Biochemist: A tyrosine sits where a strand and a helix form a binding site on our target, a bacterial acyl-CoA thioester hydrolase.

The target sequence is: MAPYSHRVQYYETDMMGVVHHANYIHWMEEARIQWMDQLGFPYAAMEEKGIVSPVKAISCEYKTPCTFGDTVSVNISVESFNGVVMTIRYVMRKNPDDIVCEARSEHVFLTREGRFVRLKREMPDFCEAIESSMNTATGKEQES

The starting minibinder, 73 residues long, is: GVALRREGDDYVVDVTIDGNRATLVFDAATLALKSVRMSDPRPDEAESARTGEAEWLYRLFLRFEREARRALQ

How do they meet?

Structural biologist: All structures and outcomes here come from computation, not from measurement. That tyrosine is the target's Tyr62, touched by binder Leu33, Val36 and Phe61. The binder's fourth strand and the following loop form backbone hydrogen bonds along the target strand from Lys56 to Tyr62. The binder's second helix lies against the target's helical residues from His21 to Glu29, and its loop at Pro54 and Val55.

Biochemist: Call the best design so far the parent. What do A54S and L57I do in that binder helix?

Structural biologist: Predicted binding is about the same. Binder Ser54 hydrogen-bonds to target Glu29 but loses alanine's contact with His26. Binder Ile57 keeps leucine's nonpolar partners, target Ile25 and Val55, and also reaches Ile58. The starting design remains the parent.

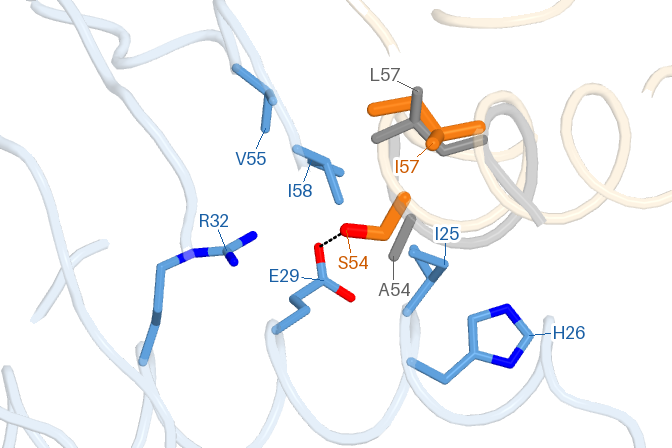
A54S and L57I near target Ile25, His26, Glu29 and Val55, with old side chains gray, new ones orange and target residues blue. The close-ups each come from a single predicted structure, whose polar contacts are dashed; the description keeps to bonds found in a majority of the models.

Biochemist: What about S39Y in the fourth strand, with Y58N in the helix?

Structural biologist: This mutant is predicted to bind more tightly and becomes the parent. Binder Asn58 gives up tyrosine's contact with target Asn23, stays against Ala22 and His26, and uses its amide to hydrogen-bond to the Ala22 backbone. Binder Glu55 also settles against target His26, while position 39 only grazes target Lys56 before and after. Neither change can take the credit alone.

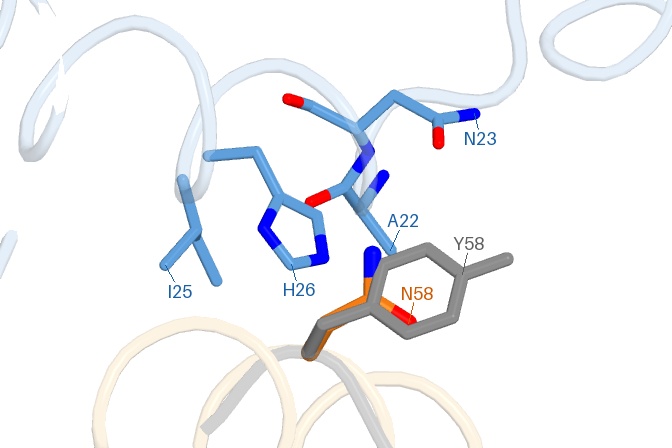
Y58N beside target Ala22, Asn23 and His26.

Biochemist: And S35W in the strand, with L62S in the helix?

Structural biologist: The modelled interaction hardly shifts, so neither is kept. Binder Trp35 adds target Ser59 to the existing Glu61 contact, while the shorter Ser62 nearly loses touch with target Ala22. The effects might cancel, or both might be small.

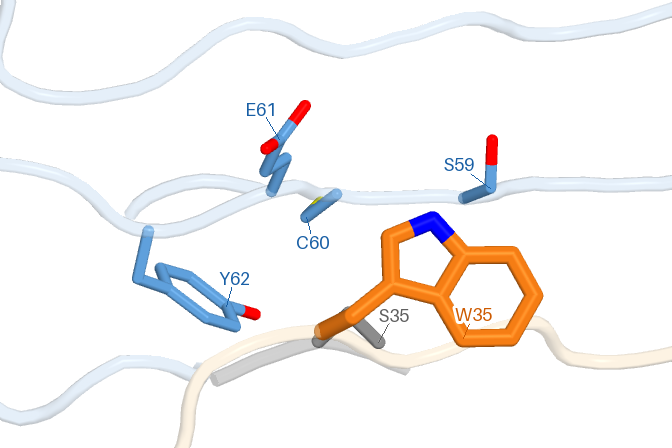
S35W beside target Ser59, Glu61 and Tyr62.

Biochemist: How do the helix changes A54I and E65D fare?

Structural biologist: They are predicted to impair binding severely and are dropped. Binder Ile54 touches target Ile25, His26 and Glu29, but the backbone hydrogen bond to Glu29 disappears, and binder Leu57 loses target Ile25. Position 65 has no lasting contact either way. Crowding by the branched isoleucine is plausible, though the pair does not isolate it.

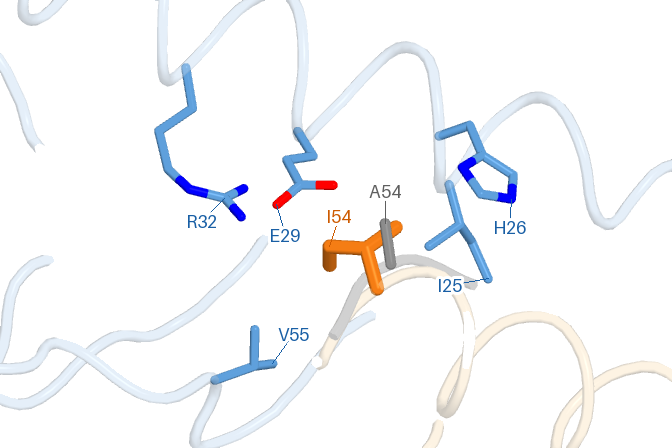
A54I among target Ile25, His26 and Glu29.

Biochemist: What does K34T do in the strand?

Structural biologist: Predicted binding holds level, and the parent stays. Lysine and threonine both pair with target Tyr62 through the backbone, which may explain why the side chain matters little.

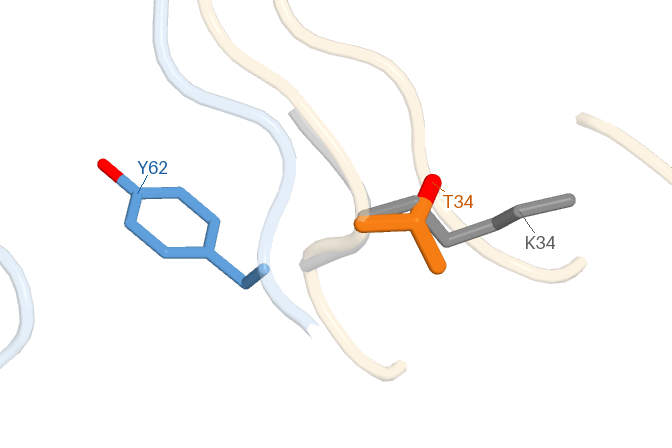
K34T next to target Tyr62.

Biochemist: And P41L, in the loop after that strand?

Structural biologist: It is predicted to boost binding and is carried forward. Binder Pro41 only brushes the target, whereas Leu41 rests against target Lys56 and Ala57 and hydrogen-bonds through its backbone to Lys56. Proline has no backbone NH to donate, so leucine probably extends the strand pairing while adding nonpolar contact. The gain comes even though binder Asp40 loses its salt bridge to target Lys56, and binder Val36 its packing against target Cys60.

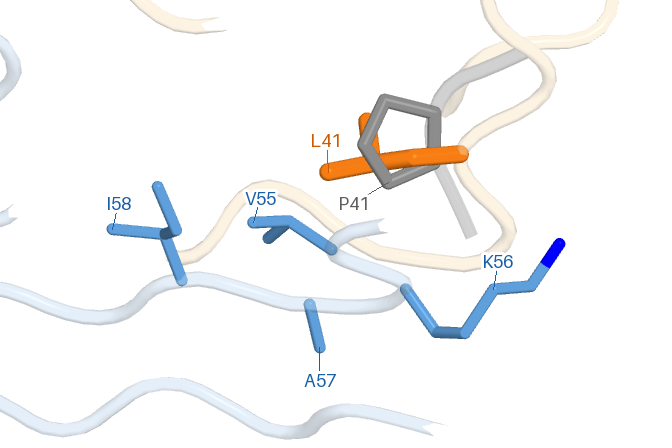
P41L beside target Val55, Lys56 and Ala57.

Biochemist: What happens with M38F in the strand?

Structural biologist: The modelled interaction gets weaker, so methionine stays. Both residues pair with the backbone of target Ile58, and the mutant even gains contacts elsewhere, such as binder Leu33 with target His21. The contacts do not explain the loss.

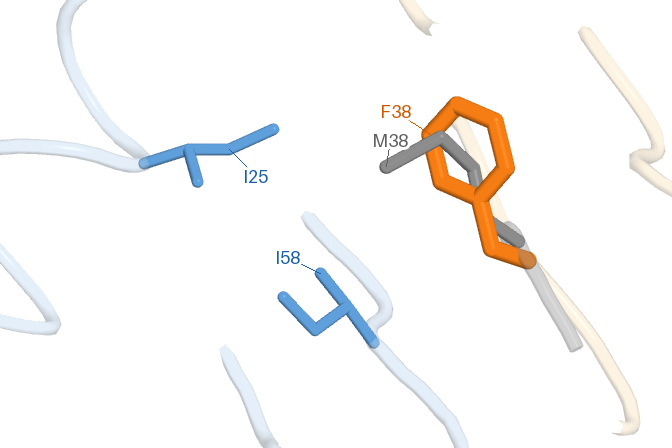
M38F near target Ile25 and Ile58.

Biochemist: How about S35Y together with L41W?

Structural biologist: That mutant is less likely to bind, by the model, and is set aside. Binder Tyr35 adds contact with target Ser59. Binder Trp41 covers target Val55 through Ala57 and hydrogen-bonds to the Val55 backbone, but both it and Asp40 lose their backbone pairing with target Lys56. The large ring may pull the loop out of line.

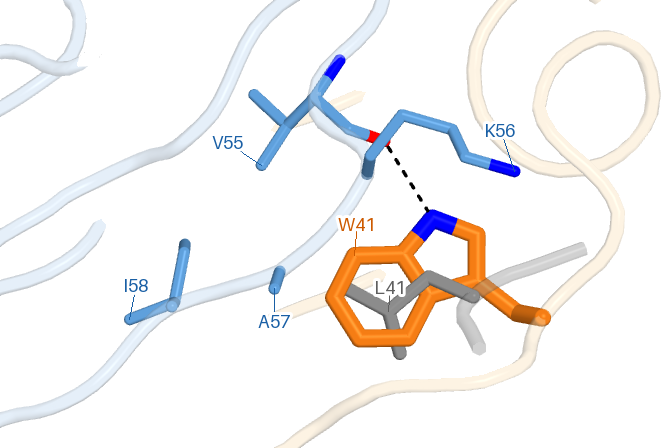
L41W beside target Val55, Lys56 and Ala57.

Biochemist: What does A54N do alone?

Structural biologist: It is predicted to diminish binding, so alanine stays. Binder Asn54 makes side-chain hydrogen bonds to target His26 and Glu29, but the backbone bond to Glu29 goes, and binder Glu55 loses its hold on His26. I infer that space is tight here, and new polar bonds do not repay the extra bulk.

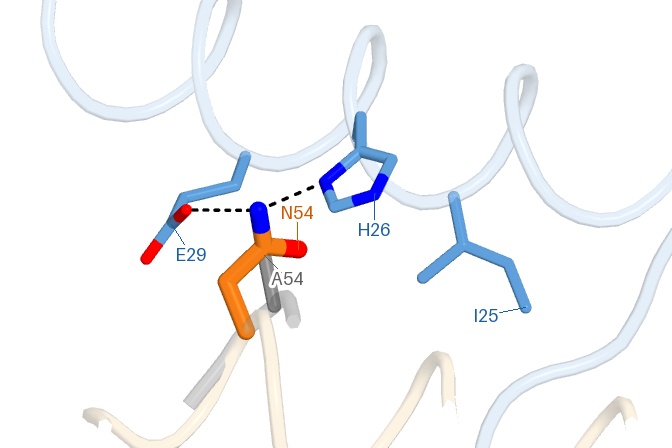
A54N among target Ile25, His26 and Glu29.

Biochemist: And A22G, in the binder's third strand, with N58Y?

Structural biologist: Predicted binding is essentially unchanged, and the parent stands. Binder position 22 has no persistent target contact as alanine or glycine. Restoring binder Tyr58 trades the hydrogen bond to the backbone of the target's own Ala22 for contact with Asn23.

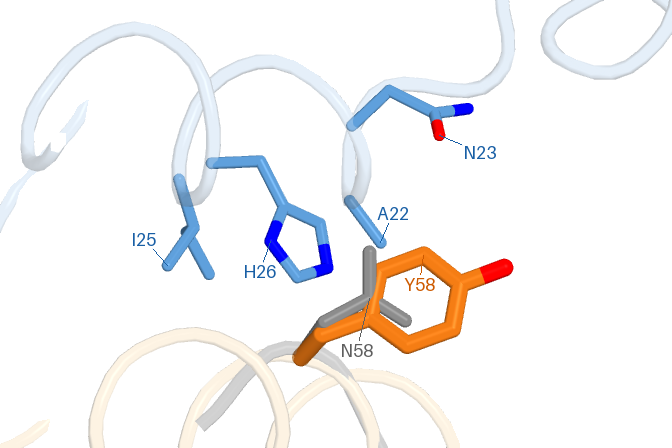
N58Y beside target Ala22, Asn23 and His26.

Biochemist: What about N58Y by itself?

Structural biologist: It is about as likely to bind, by the model, so Asn58 is retained. The same trade occurs, while binder Glu65 gains a hydrogen bond to target His20 and binder Glu55 packs less against target His26. In this parent, either residue seems to serve.

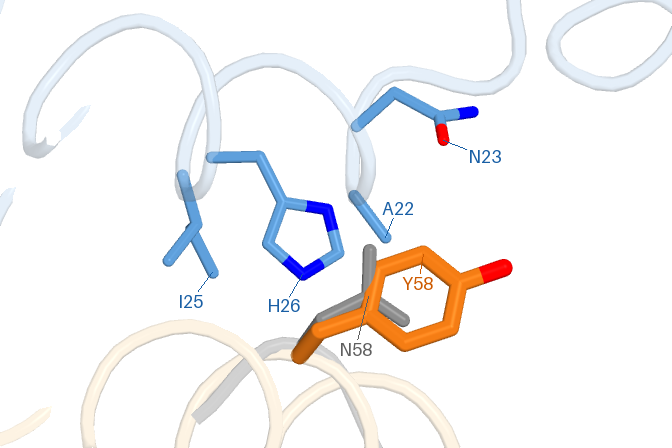
N58Y with target Ala22, Asn23, Ile25 and His26.

Biochemist: And A22G with Y39S?

Structural biologist: The modelled interaction stays much the same, and neither is adopted. Binder Gly22 makes no steady contact, and Ser39, like tyrosine, only skims target Lys56 and Ala57. Each half of the earlier S39Y and Y58N pair can thus be undone here with little effect, leaving the source of that gain unresolved.

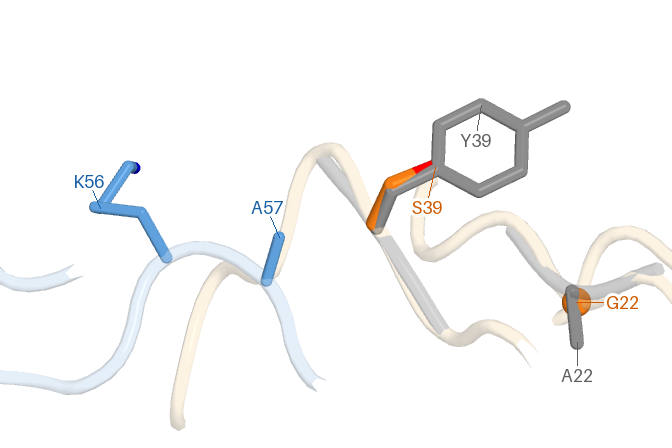
Y39S and A22G, with target Lys56 and Ala57.

Biochemist: What comes of Y39F with the helix change E55G?

Structural biologist: There is no clear shift in predicted binding, so the parent remains. Binder Phe39 is as peripheral as tyrosine. Gly55 gives up glutamate's hydrogen bond and packing with target His26, suggesting that those contacts are dispensable.

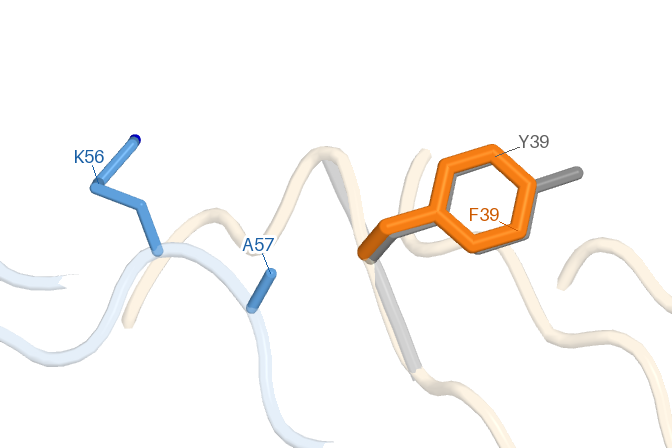
Y39F near target Lys56 and Ala57.

Biochemist: How does R37L in the strand fare with L41Y?

Structural biologist: The mutant is predicted to bind more weakly and is not kept. Binder Leu37 still touches target Ser59 but cannot make arginine's salt bridge to Glu106. Binder Tyr41 hydrogen-bonds to the backbone of target Val55 and Ala57, while positions 40 and 41 lose their pairing with target Lys56, as with tryptophan. Either change could be responsible.

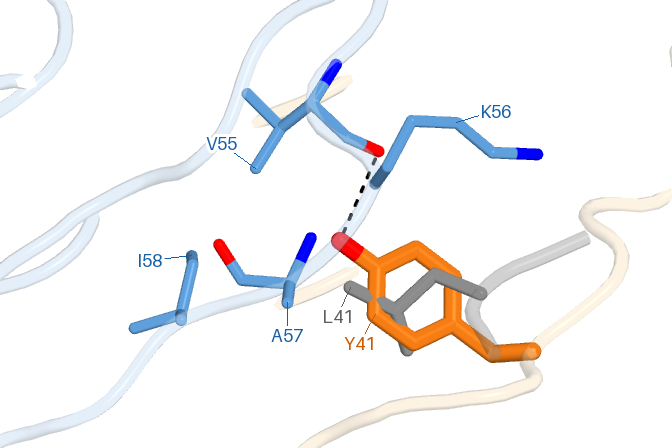
L41Y beside target Val55, Lys56 and Ala57.

Biochemist: And A22G alone?

Structural biologist: It is neutral for predicted binding, and alanine stays. That fits a binder position with no steady target contact before or after.

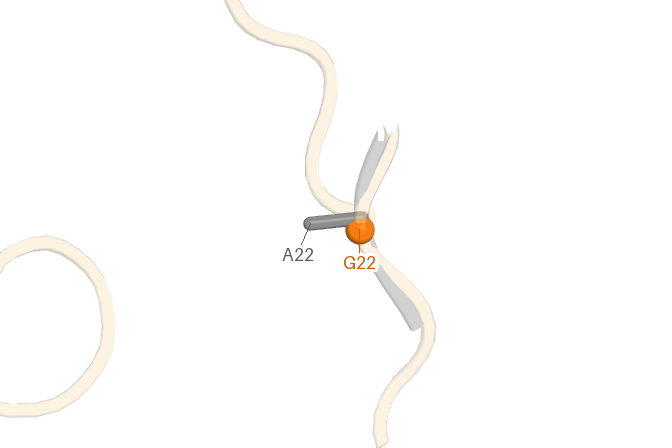
A22G in the binder, with no target residue near enough to draw.

Biochemist: What about E55S with N58Y?

Structural biologist: The modelled interaction is comparable, leaving the parent in place. Binder Ser55 scarcely reaches target His26, and Tyr58 again swaps the bond to target Ala22 for contact with Asn23. Glutamate again looks optional at binder position 55.

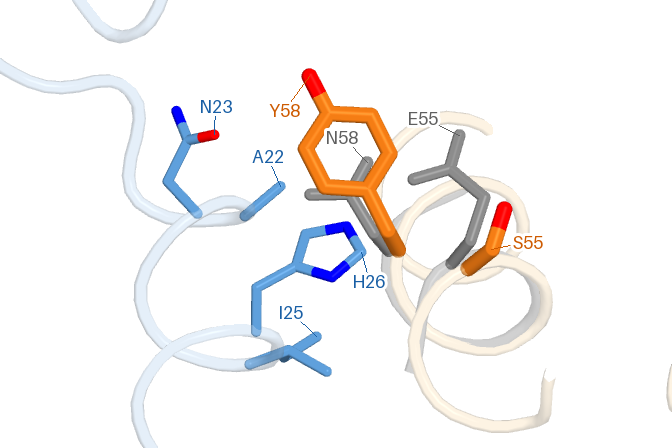
N58Y and E55S near target Ala22, Asn23 and His26.

Biochemist: And L41R with L57I?

Structural biologist: The modelled interaction gets much weaker, and both are dropped. Binder Arg41 keeps backbone pairing with target Lys56 and bonds to the Val55 backbone, but loses leucine's additional bond to Lys56 and its contact with Ala57. Binder Ile57 still touches target Ile25 and Val55. A positive charge beside lysine may be unfavorable, and L57I is tolerated alongside A54S, so I suspect arginine, though it is not isolated.

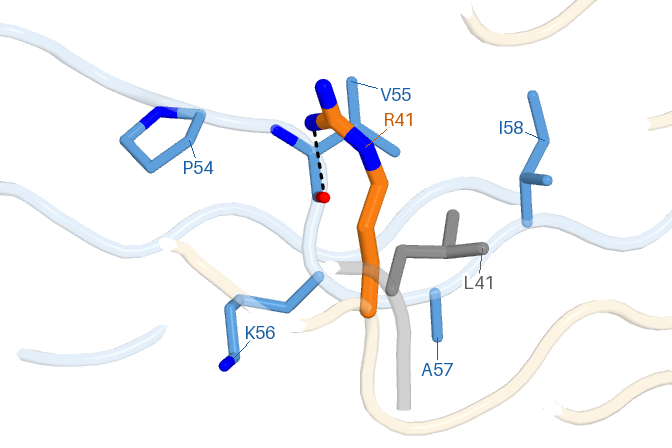
L41R beside target Val55, Lys56 and Ala57.

Biochemist: Which design comes out best overall?

Structural biologist: The one carrying S39Y, P41L and Y58N. It is predicted to bind far more tightly than the start, and its interface is modelled with confidence.

Its sequence is: GVALRREGDDYVVDVTIDGNRATLVFDAATLALKSVRMYDLRPDEAESARTGEAEWLNRLFLRFEREARRALQ

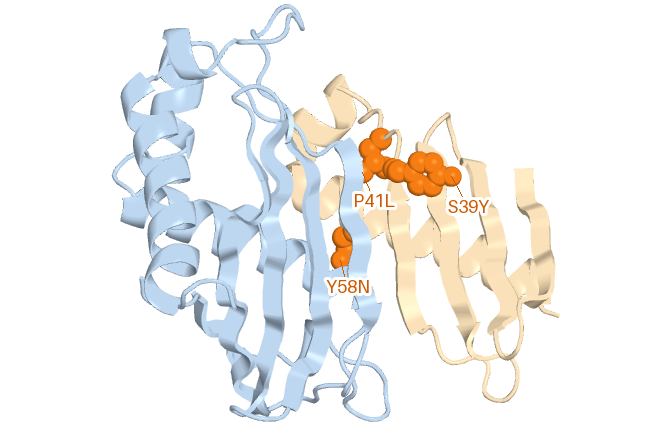
The whole final complex, with the target pale blue, the binder pale orange and side chains that differ from the start as orange spheres.

Biochemist: So what does this target want from a binder?

Structural biologist: The predictions favor backbone pairing from binder positions 34, 36, 38, 40 and 41 to target Tyr62, Cys60, Ile58 and Lys56. At 41 they prefer leucine, which offers a backbone NH and a moderate nonpolar side chain. Proline does less well there, as do the double mutants carrying tryptophan, tyrosine or arginine. Methionine is preferred to phenylalanine at 38, and binder Arg37 may be worth keeping for its salt bridge to target Glu106.

On the helix, binder Leu57 and Phe61 supply nonpolar contact around target Ile25, Val55 and Tyr62, although Phe61 is never varied. Binder positions 34, 39, 55 and 58 tolerate the alternatives tried. At 54 the predictions favor a small side chain, alanine or perhaps serine, and argue against asparagine and probably isoleucine. Across the site, they discourage adding side-chain contacts at the cost of the binder's backbone hydrogen bonds.